Mutating a nanobody against a UPF0033 domain

This site on a UPF0033 domain-containing protein from Gammaproteobacteria poses a mixed chemical problem. Its helices and an adjoining loop set nonpolar side chains beside lysines and glutamines, so a binder must cover greasy surface without stranding polar groups.

Target: MSHQTLDMSGHNCPMPILKTKQALTAMNAKDTIEVICTDKGSTKDFIAFCNQTGNALISHSDQDNHFIFHIEKS

Starting nanobody: QVQLQESGGGLVQAGGSLRLSCAVSGSISSDATMDWYRQAPGKQRELVASLIDPSFTYYADSVKGRFTITRDNAKNTVYLQMNSLKPEDTAVYYCHADMLLSRTSTETEHYWGQGTQVTVSS

Here is the predicted structure of the unmutated complex.
């Protein structure tokens, strides 16, 4: 079980999702990734992405201008 | 060797529909992201639609609800169904593939088609 952080600050939709999908492809089940975003649409996108792909969105937060998503590969 | 060949472009009146095809020759992984970009004269190339994952698609705001990207694995072809076309959709449309070099790397290879012209008249 491993963990990594992907900083997508300053990137617009859909680049954070694309890069997260590419990272997840290289990960093993139960590995986790934390994704940092600044695009206001990120929460809706990541909720939809995780639901549709079957990866678990463990938690997410919104701290003025920053969104952080904690995702576990299924 | 992967090659992408677009077809289906042409002249259509506003409100009309077109379906673009992107024939893929060669071996491309099922994990590859398949995209459509477009470039209007004097503009930068912009992403129109992306099959980021078999179960997750992205559309630019300007085309949401009007365009649909699909993939037919049996025919090794990607489609862009374009409905309710507007003059501002006039552009050269490019098929693009973004493929991981390996399952243990985040490095990617990019493949582009030659483009197909779509012209929407009022």
């Amino acid at each position: 079980m491993s963990h990594q952080t992907l900083d997508m600050s300053g990137h617009n939709c859909p680049m954070p999702i694309l890069k997260t999908k590419q990272a997840l492809t290289a990960m093993n089940a139960k590995d986790t990734i934390e994704v940092i975003c600044t695009d206001k649409g990120s929460t809706k996108d990541f909720i939809a992405f995780c639901n549709q792909t079957g990866n678990a969105l463990i938690s997410h937060s919104d701290q003025d201008n920053h969104f952080i998503f904690h995702i576990e590969k299924s | 060797q992967v090659q992408l060949q677009e077809s289906g472009g042409g002249l259509v009146q506003a409100g009309g529909s077109l379906r673009l095809s992107c024939a893929v020759s060669g071996s491309i992984s099922s994990d590859a992201t398949m995209d459509w970009y477009r470039q209007a004269p004097g503009k930068q190339r912009e992403l129109v639609a992306s099959l980021i994952d078999p179960s997750f698609t992205y559309y630019a705001d300007s085309v949401k609800g009007r365009f649909t990207i699909t993939r037919d694995n049996a025919k090794n072809t990607v489609y862009l169904q374009m409905n309710s076309l507007k003059p501002e959709d006039t552009a050269v449309y490019y098929c693009h593939a973004d493929m991981l070099l390996s399952r243990t790397s985040t490095e990617t290879e990019h493949y582009w088609g030659q483009g197909t012209q779509v012209t929407v008249s009022s």

All structures and binding outcomes here come from computation, not experiment. Mutations are in the binder, and numbering is sequential along each chain rather than by an antibody scheme.

1. Q: After R103N, is the binder predicted to bind more or less avidly? A: Apparently neither, so the starting design remains the running best. In CDR3, R103 sits near the like charge of target K73, while neutral N103 only grazes target T25 and A26. Any repulsion relieved is presumably minor.

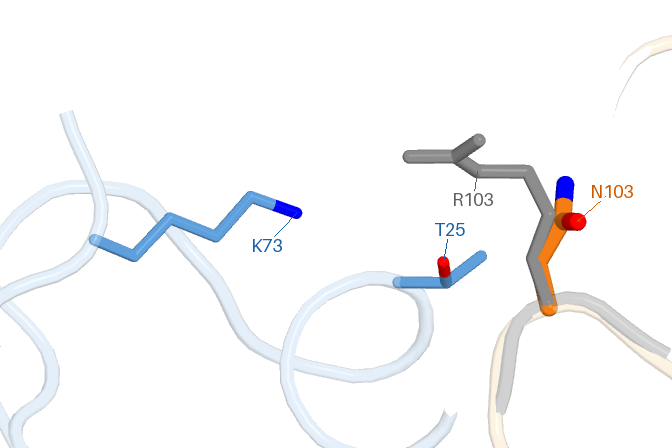
R103N near target T25 and K73, with the old side chain gray, the new one orange and target residues blue. Throughout, dashed lines are the polar contacts of just the one model drawn; some don't hold up in repeat predictions, and the text doesn't count them.

2. Q: Is predicted binding gained or reduced with I52E? A: Greatly reduced. I52 in CDR2 rests against target P14, I17, L18 and K21, and makes a backbone hydrogen bond to that lysine. With glutamate, no reliable pose emerges, probably because burying a carboxylate in this largely nonpolar patch is costly.

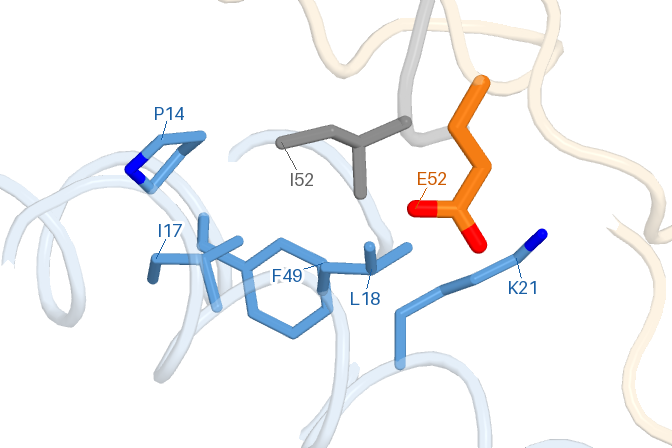
I52E laid onto the earlier pose, with target P14, I17, L18 and K21.

3. Q: What is the expected outcome of D31R+D98N relative to the running best? A: Binding is likely impaired. Position 31 in CDR1 keeps its backbone hydrogen bond to target K21 and adds contact with target T25. Position 98 in CDR3 still hydrogen-bonds to target Q22, but the pose shifts. Losing two negative charges and adding a positive one may suit this lysine-bearing helix poorly, though neither mutation is isolated.

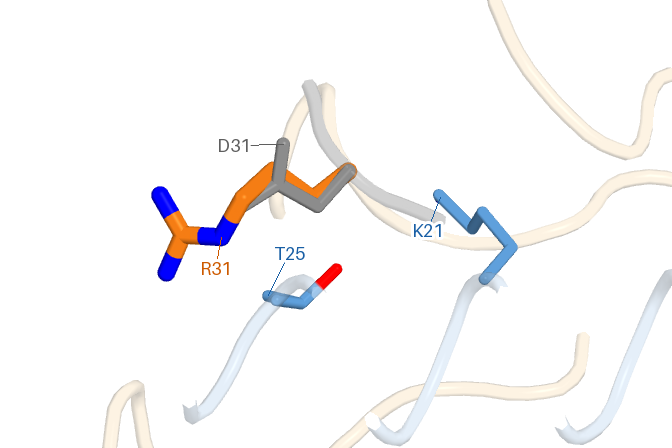
D31R beside target K21 and T25.

4. Q: After F56Y, is the binder predicted to bind more or less avidly? A: More avidly, it seems, and this becomes the running best. Both rings at this CDR2 position lie against target I17, A48 and F49, so the contacts do not explain the gain. Tyrosine may preserve the packing while offering a hydroxyl to the polar surroundings.

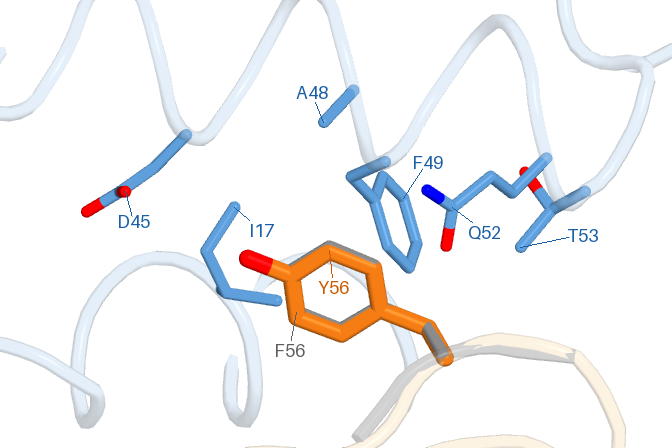
F56Y among target I17, D45, A48, F49, Q52 and T53.

5. Q: Is predicted binding gained or reduced with D31N+Y58Q? A: Sharply reduced, with no dependable pose. Asparagine could in principle keep the backbone bond from D31 to target K21, but lacks the charge. Glutamine removes the CDR2 ring that covers target C13 and P14. Either loss could matter.

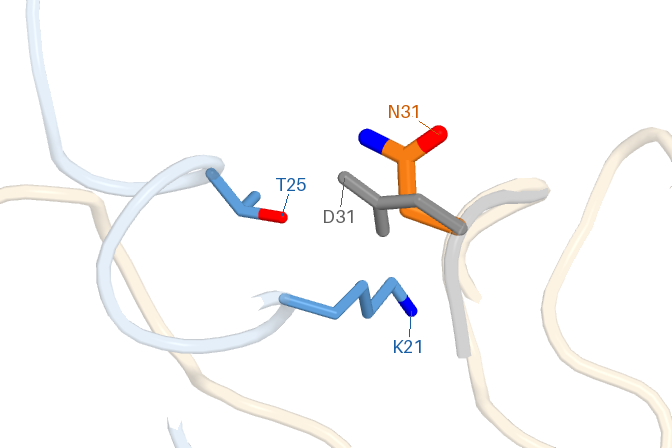
D31N overlaid on the earlier pose, beside target K21 and T25.

6. Q: How is T33Q expected to compare with the running best? A: Binding is likely much impaired. The compact T33 in CDR1 sits against target L18, whereas the variant finds no convincing placement. A longer, more polar side chain probably fits badly against the leucine.

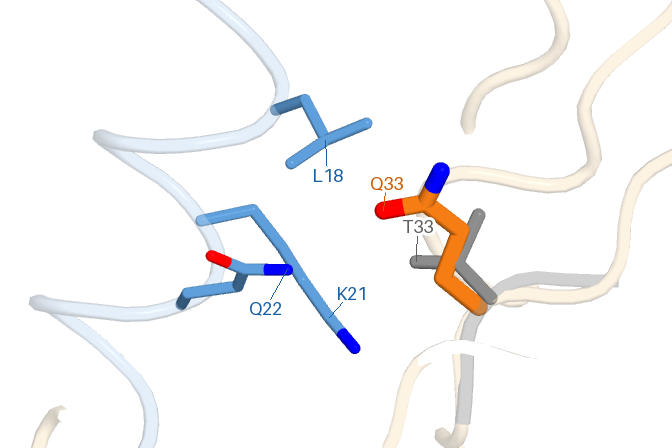
T33Q near target L18, K21 and Q22.

7. Q: After A32L, is the binder predicted to bind more or less avidly? A: Less avidly, it seems. A32 in CDR1 just brushes target K21. Leucine makes no lasting target contact, and the neighboring D31 loses its backbone hydrogen bond to that lysine, suggesting that added bulk disturbs the loop.

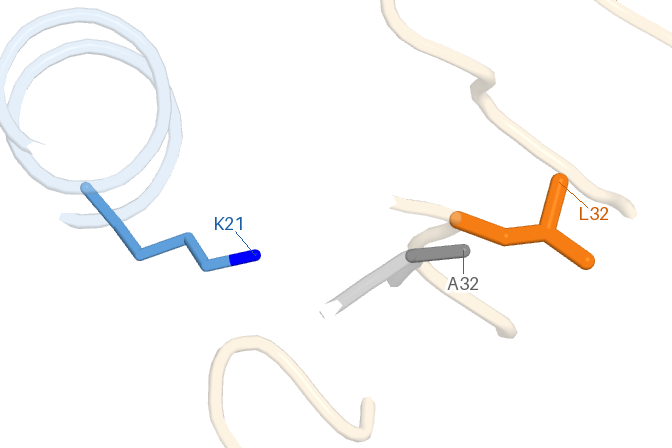
A32L beside target K21.

8. Q: Is predicted binding gained or reduced with A32R+Y56F? A: Greatly reduced, and no trustworthy pose appears. Y56F merely restores the starting ring, which packs against target I17, A48 and F49, so this variant is the starting design plus A32R. That implicates arginine, perhaps through its bulk and its positive charge near target K21.

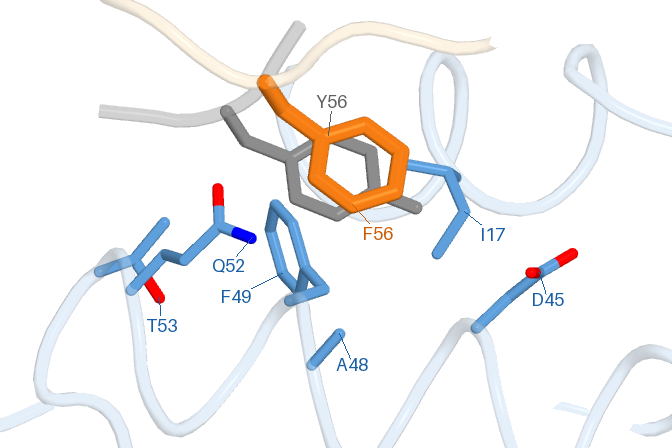
Y56F with target I17, A48 and F49 and their neighbors.

9. Q: What binding outcome is expected for Y58I relative to the running best? A: Likely a severe impairment. Y58 covers target C13 and P14, but I58 meets target A26 in a different pose. Hydrophobicity alone seems insufficient, and a flat ring against the proline may help hold the original orientation.

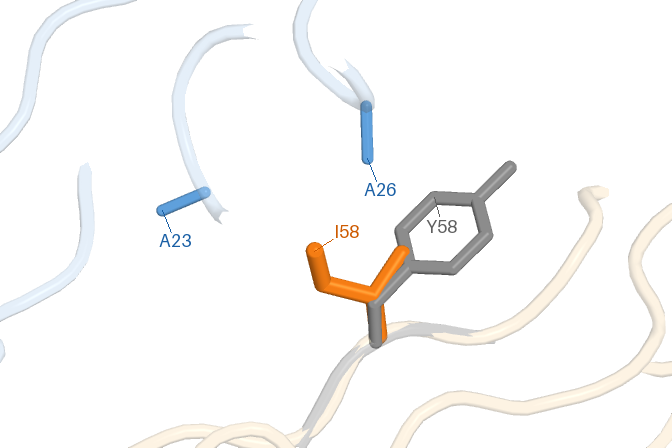
Y58I near target A23 and A26, with the old binder laid onto the new pose.

10. Q: After A32K+Y56Q, is the binder predicted to bind more or less avidly? A: Far less avidly, it seems, with no credible pose. Lysine puts bulk and positive charge where alanine skims target K21, while glutamine removes the ring against target I17, A48 and F49. Both are plausible causes, and this trial cannot separate them.

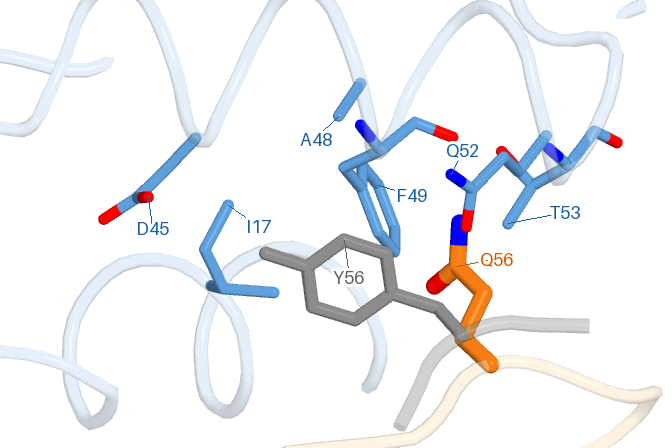
Y56Q overlaid on the earlier pose, near target I17, A48 and F49.

11. Q: Is predicted binding gained or reduced with R103F+S105Y? A: Reduced. In the running best, R103 lightly touches target T25 and A26, and S105, also in CDR3, grazes the same alanine. F103 only brushes target A26, and Y105 has no persistent contact. These rings apparently find little to cover, though such faint contacts hardly explain the drop.

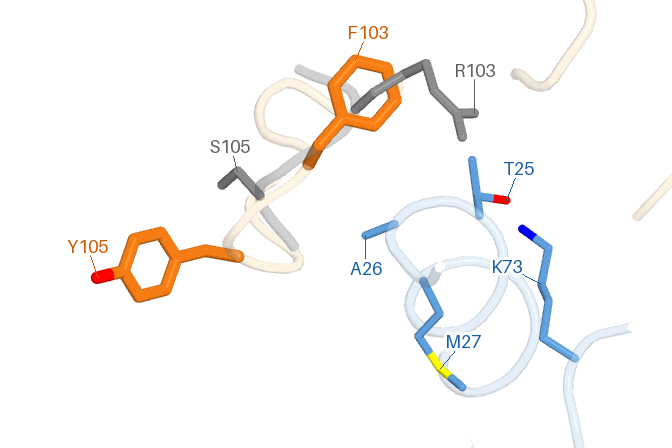
R103F+S105Y near target T25, A26, M27 and K73.

12. Q: How should I52D+D98H be expected to fare against the running best? A: Binding is likely much impaired, and the model settles on no pose. Aspartate brings charge to the nonpolar patch around target P14, I17 and L18, echoing I52E. Histidine replaces the carboxylate that bonds to target Q22, so the loss cannot be assigned to either alone.

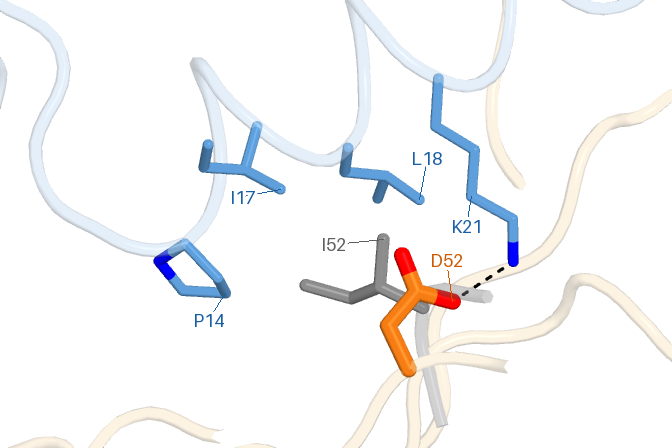
I52D among target P14, I17, L18 and K21.

13. Q: After D98W+L100S, is the binder predicted to bind more or less avidly? A: Much less avidly, it seems. W98 trades the hydrogen bond to target Q22 for packing against target L18, K19 and Q22. In CDR3, L100 lies against target Q22 and T25, whereas serine scarcely reaches that glutamine. Binder I52 also loses target P14. The new bulk apparently cannot offset these combined losses.

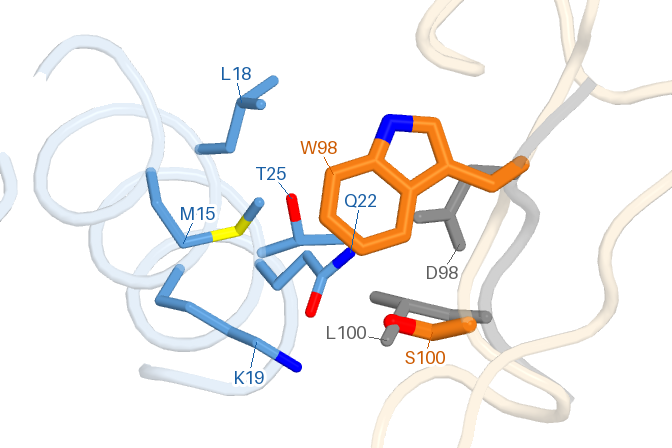
D98W+L100S beside target M15, L18, K19, Q22 and T25.

14. Q: Is predicted binding gained or reduced with T33F+L100S? A: Sharply reduced, leaving no reliable pose. Phenylalanine may crowd target L18 where threonine fits, and serine gives up the leucine's reach toward target Q22 and T25. Their separate effects are unknown.

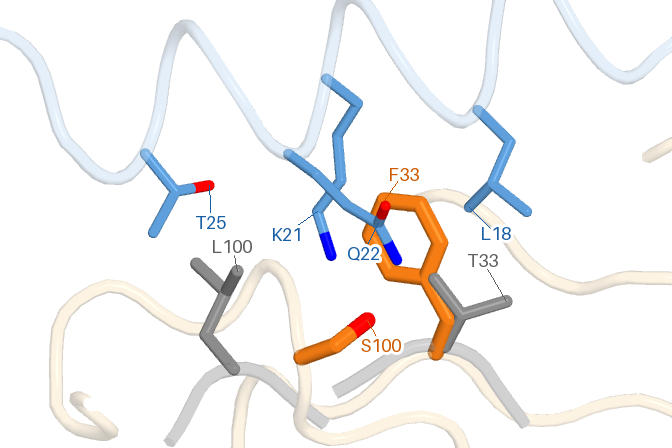
T33F+L100S laid onto the earlier pose, with target L18, K21, Q22 and T25.

15. Q: What is the expected outcome of D53E+Y58L relative to the running best? A: Likely a large impairment, with no convincing arrangement of the chains. Glutamate lengthens the CDR2 side chain that rests on target T53, and leucine removes the ring over target C13 and P14. The result agrees with Y58I, although D53E may contribute.

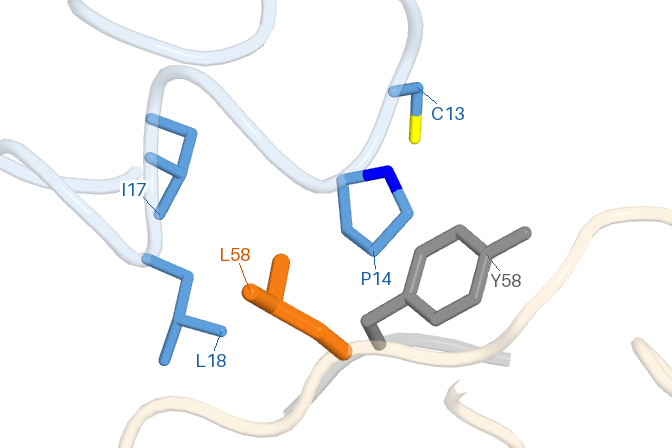
Y58L near target C13, P14, I17 and L18.

16. Q: After D98E+R103K, is the binder predicted to bind more or less avidly? A: More avidly, it seems, and this becomes the running best. E98 keeps the hydrogen bond to target Q22 and adds a salt bridge to target K19, presumably through its extra methylene. K103 stays peripheral, grazing target A26 where arginine grazes target T25 too. The salt bridge is a plausible explanation, but neither mutation is tested alone.

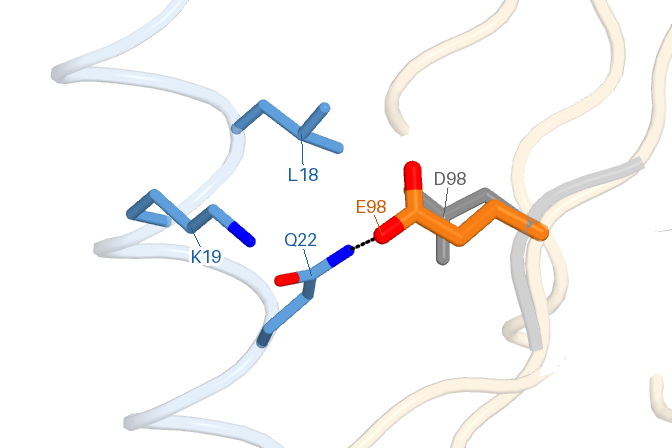
D98E beside target L18, K19 and Q22.

The best design overall carries F56Y+D98E+R103K. It is predicted to bind better than the start, with moderate confidence in the modelled interface.

Final nanobody: QVQLQESGGGLVQAGGSLRLSCAVSGSISSDATMDWYRQAPGKQRELVASLIDPSYTYYADSVKGRFTITRDNAKNTVYLQMNSLKPEDTAVYYCHAEMLLSKTSTETEHYWGQGTQVTVSS

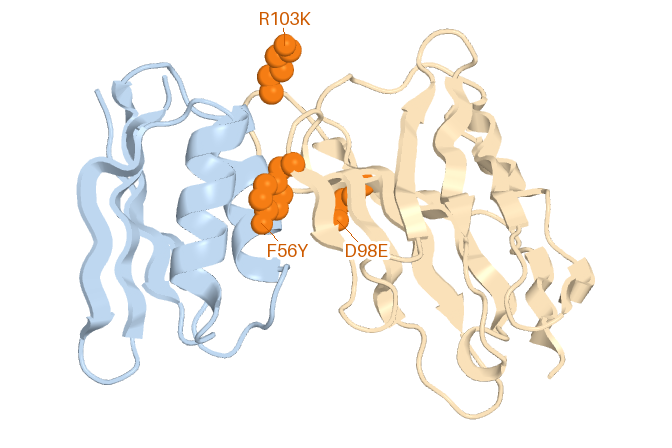
The final complex, with the target pale blue, the binder pale orange and the mutated side chains as orange spheres.

What does this target want from a binder? The predictions favor a nonpolar center supplied largely by CDR2: I52 against target P14, I17 and L18, an aromatic ring at 56, preferably tyrosine, against target I17, A48 and F49, and Y58 over target C13 and P14. Framework L47 also meets that proline. In CDR1, they favor small A32 and compact T33, with the D31 backbone bonded to target K21. In CDR3, the favored design has a carboxylate at 98 long enough to reach target K19 and Q22, and L100 against target T25, although changes at both positions are tested only in pairs.

The predictions argue against acidic side chains at binder position 52, bulk at 32 or 33, and losing the ring at 58. More tentatively, they discourage trading acids for neutral or positive groups near the target's lysines, and adding rings at the peripheral binder positions 103 and 105.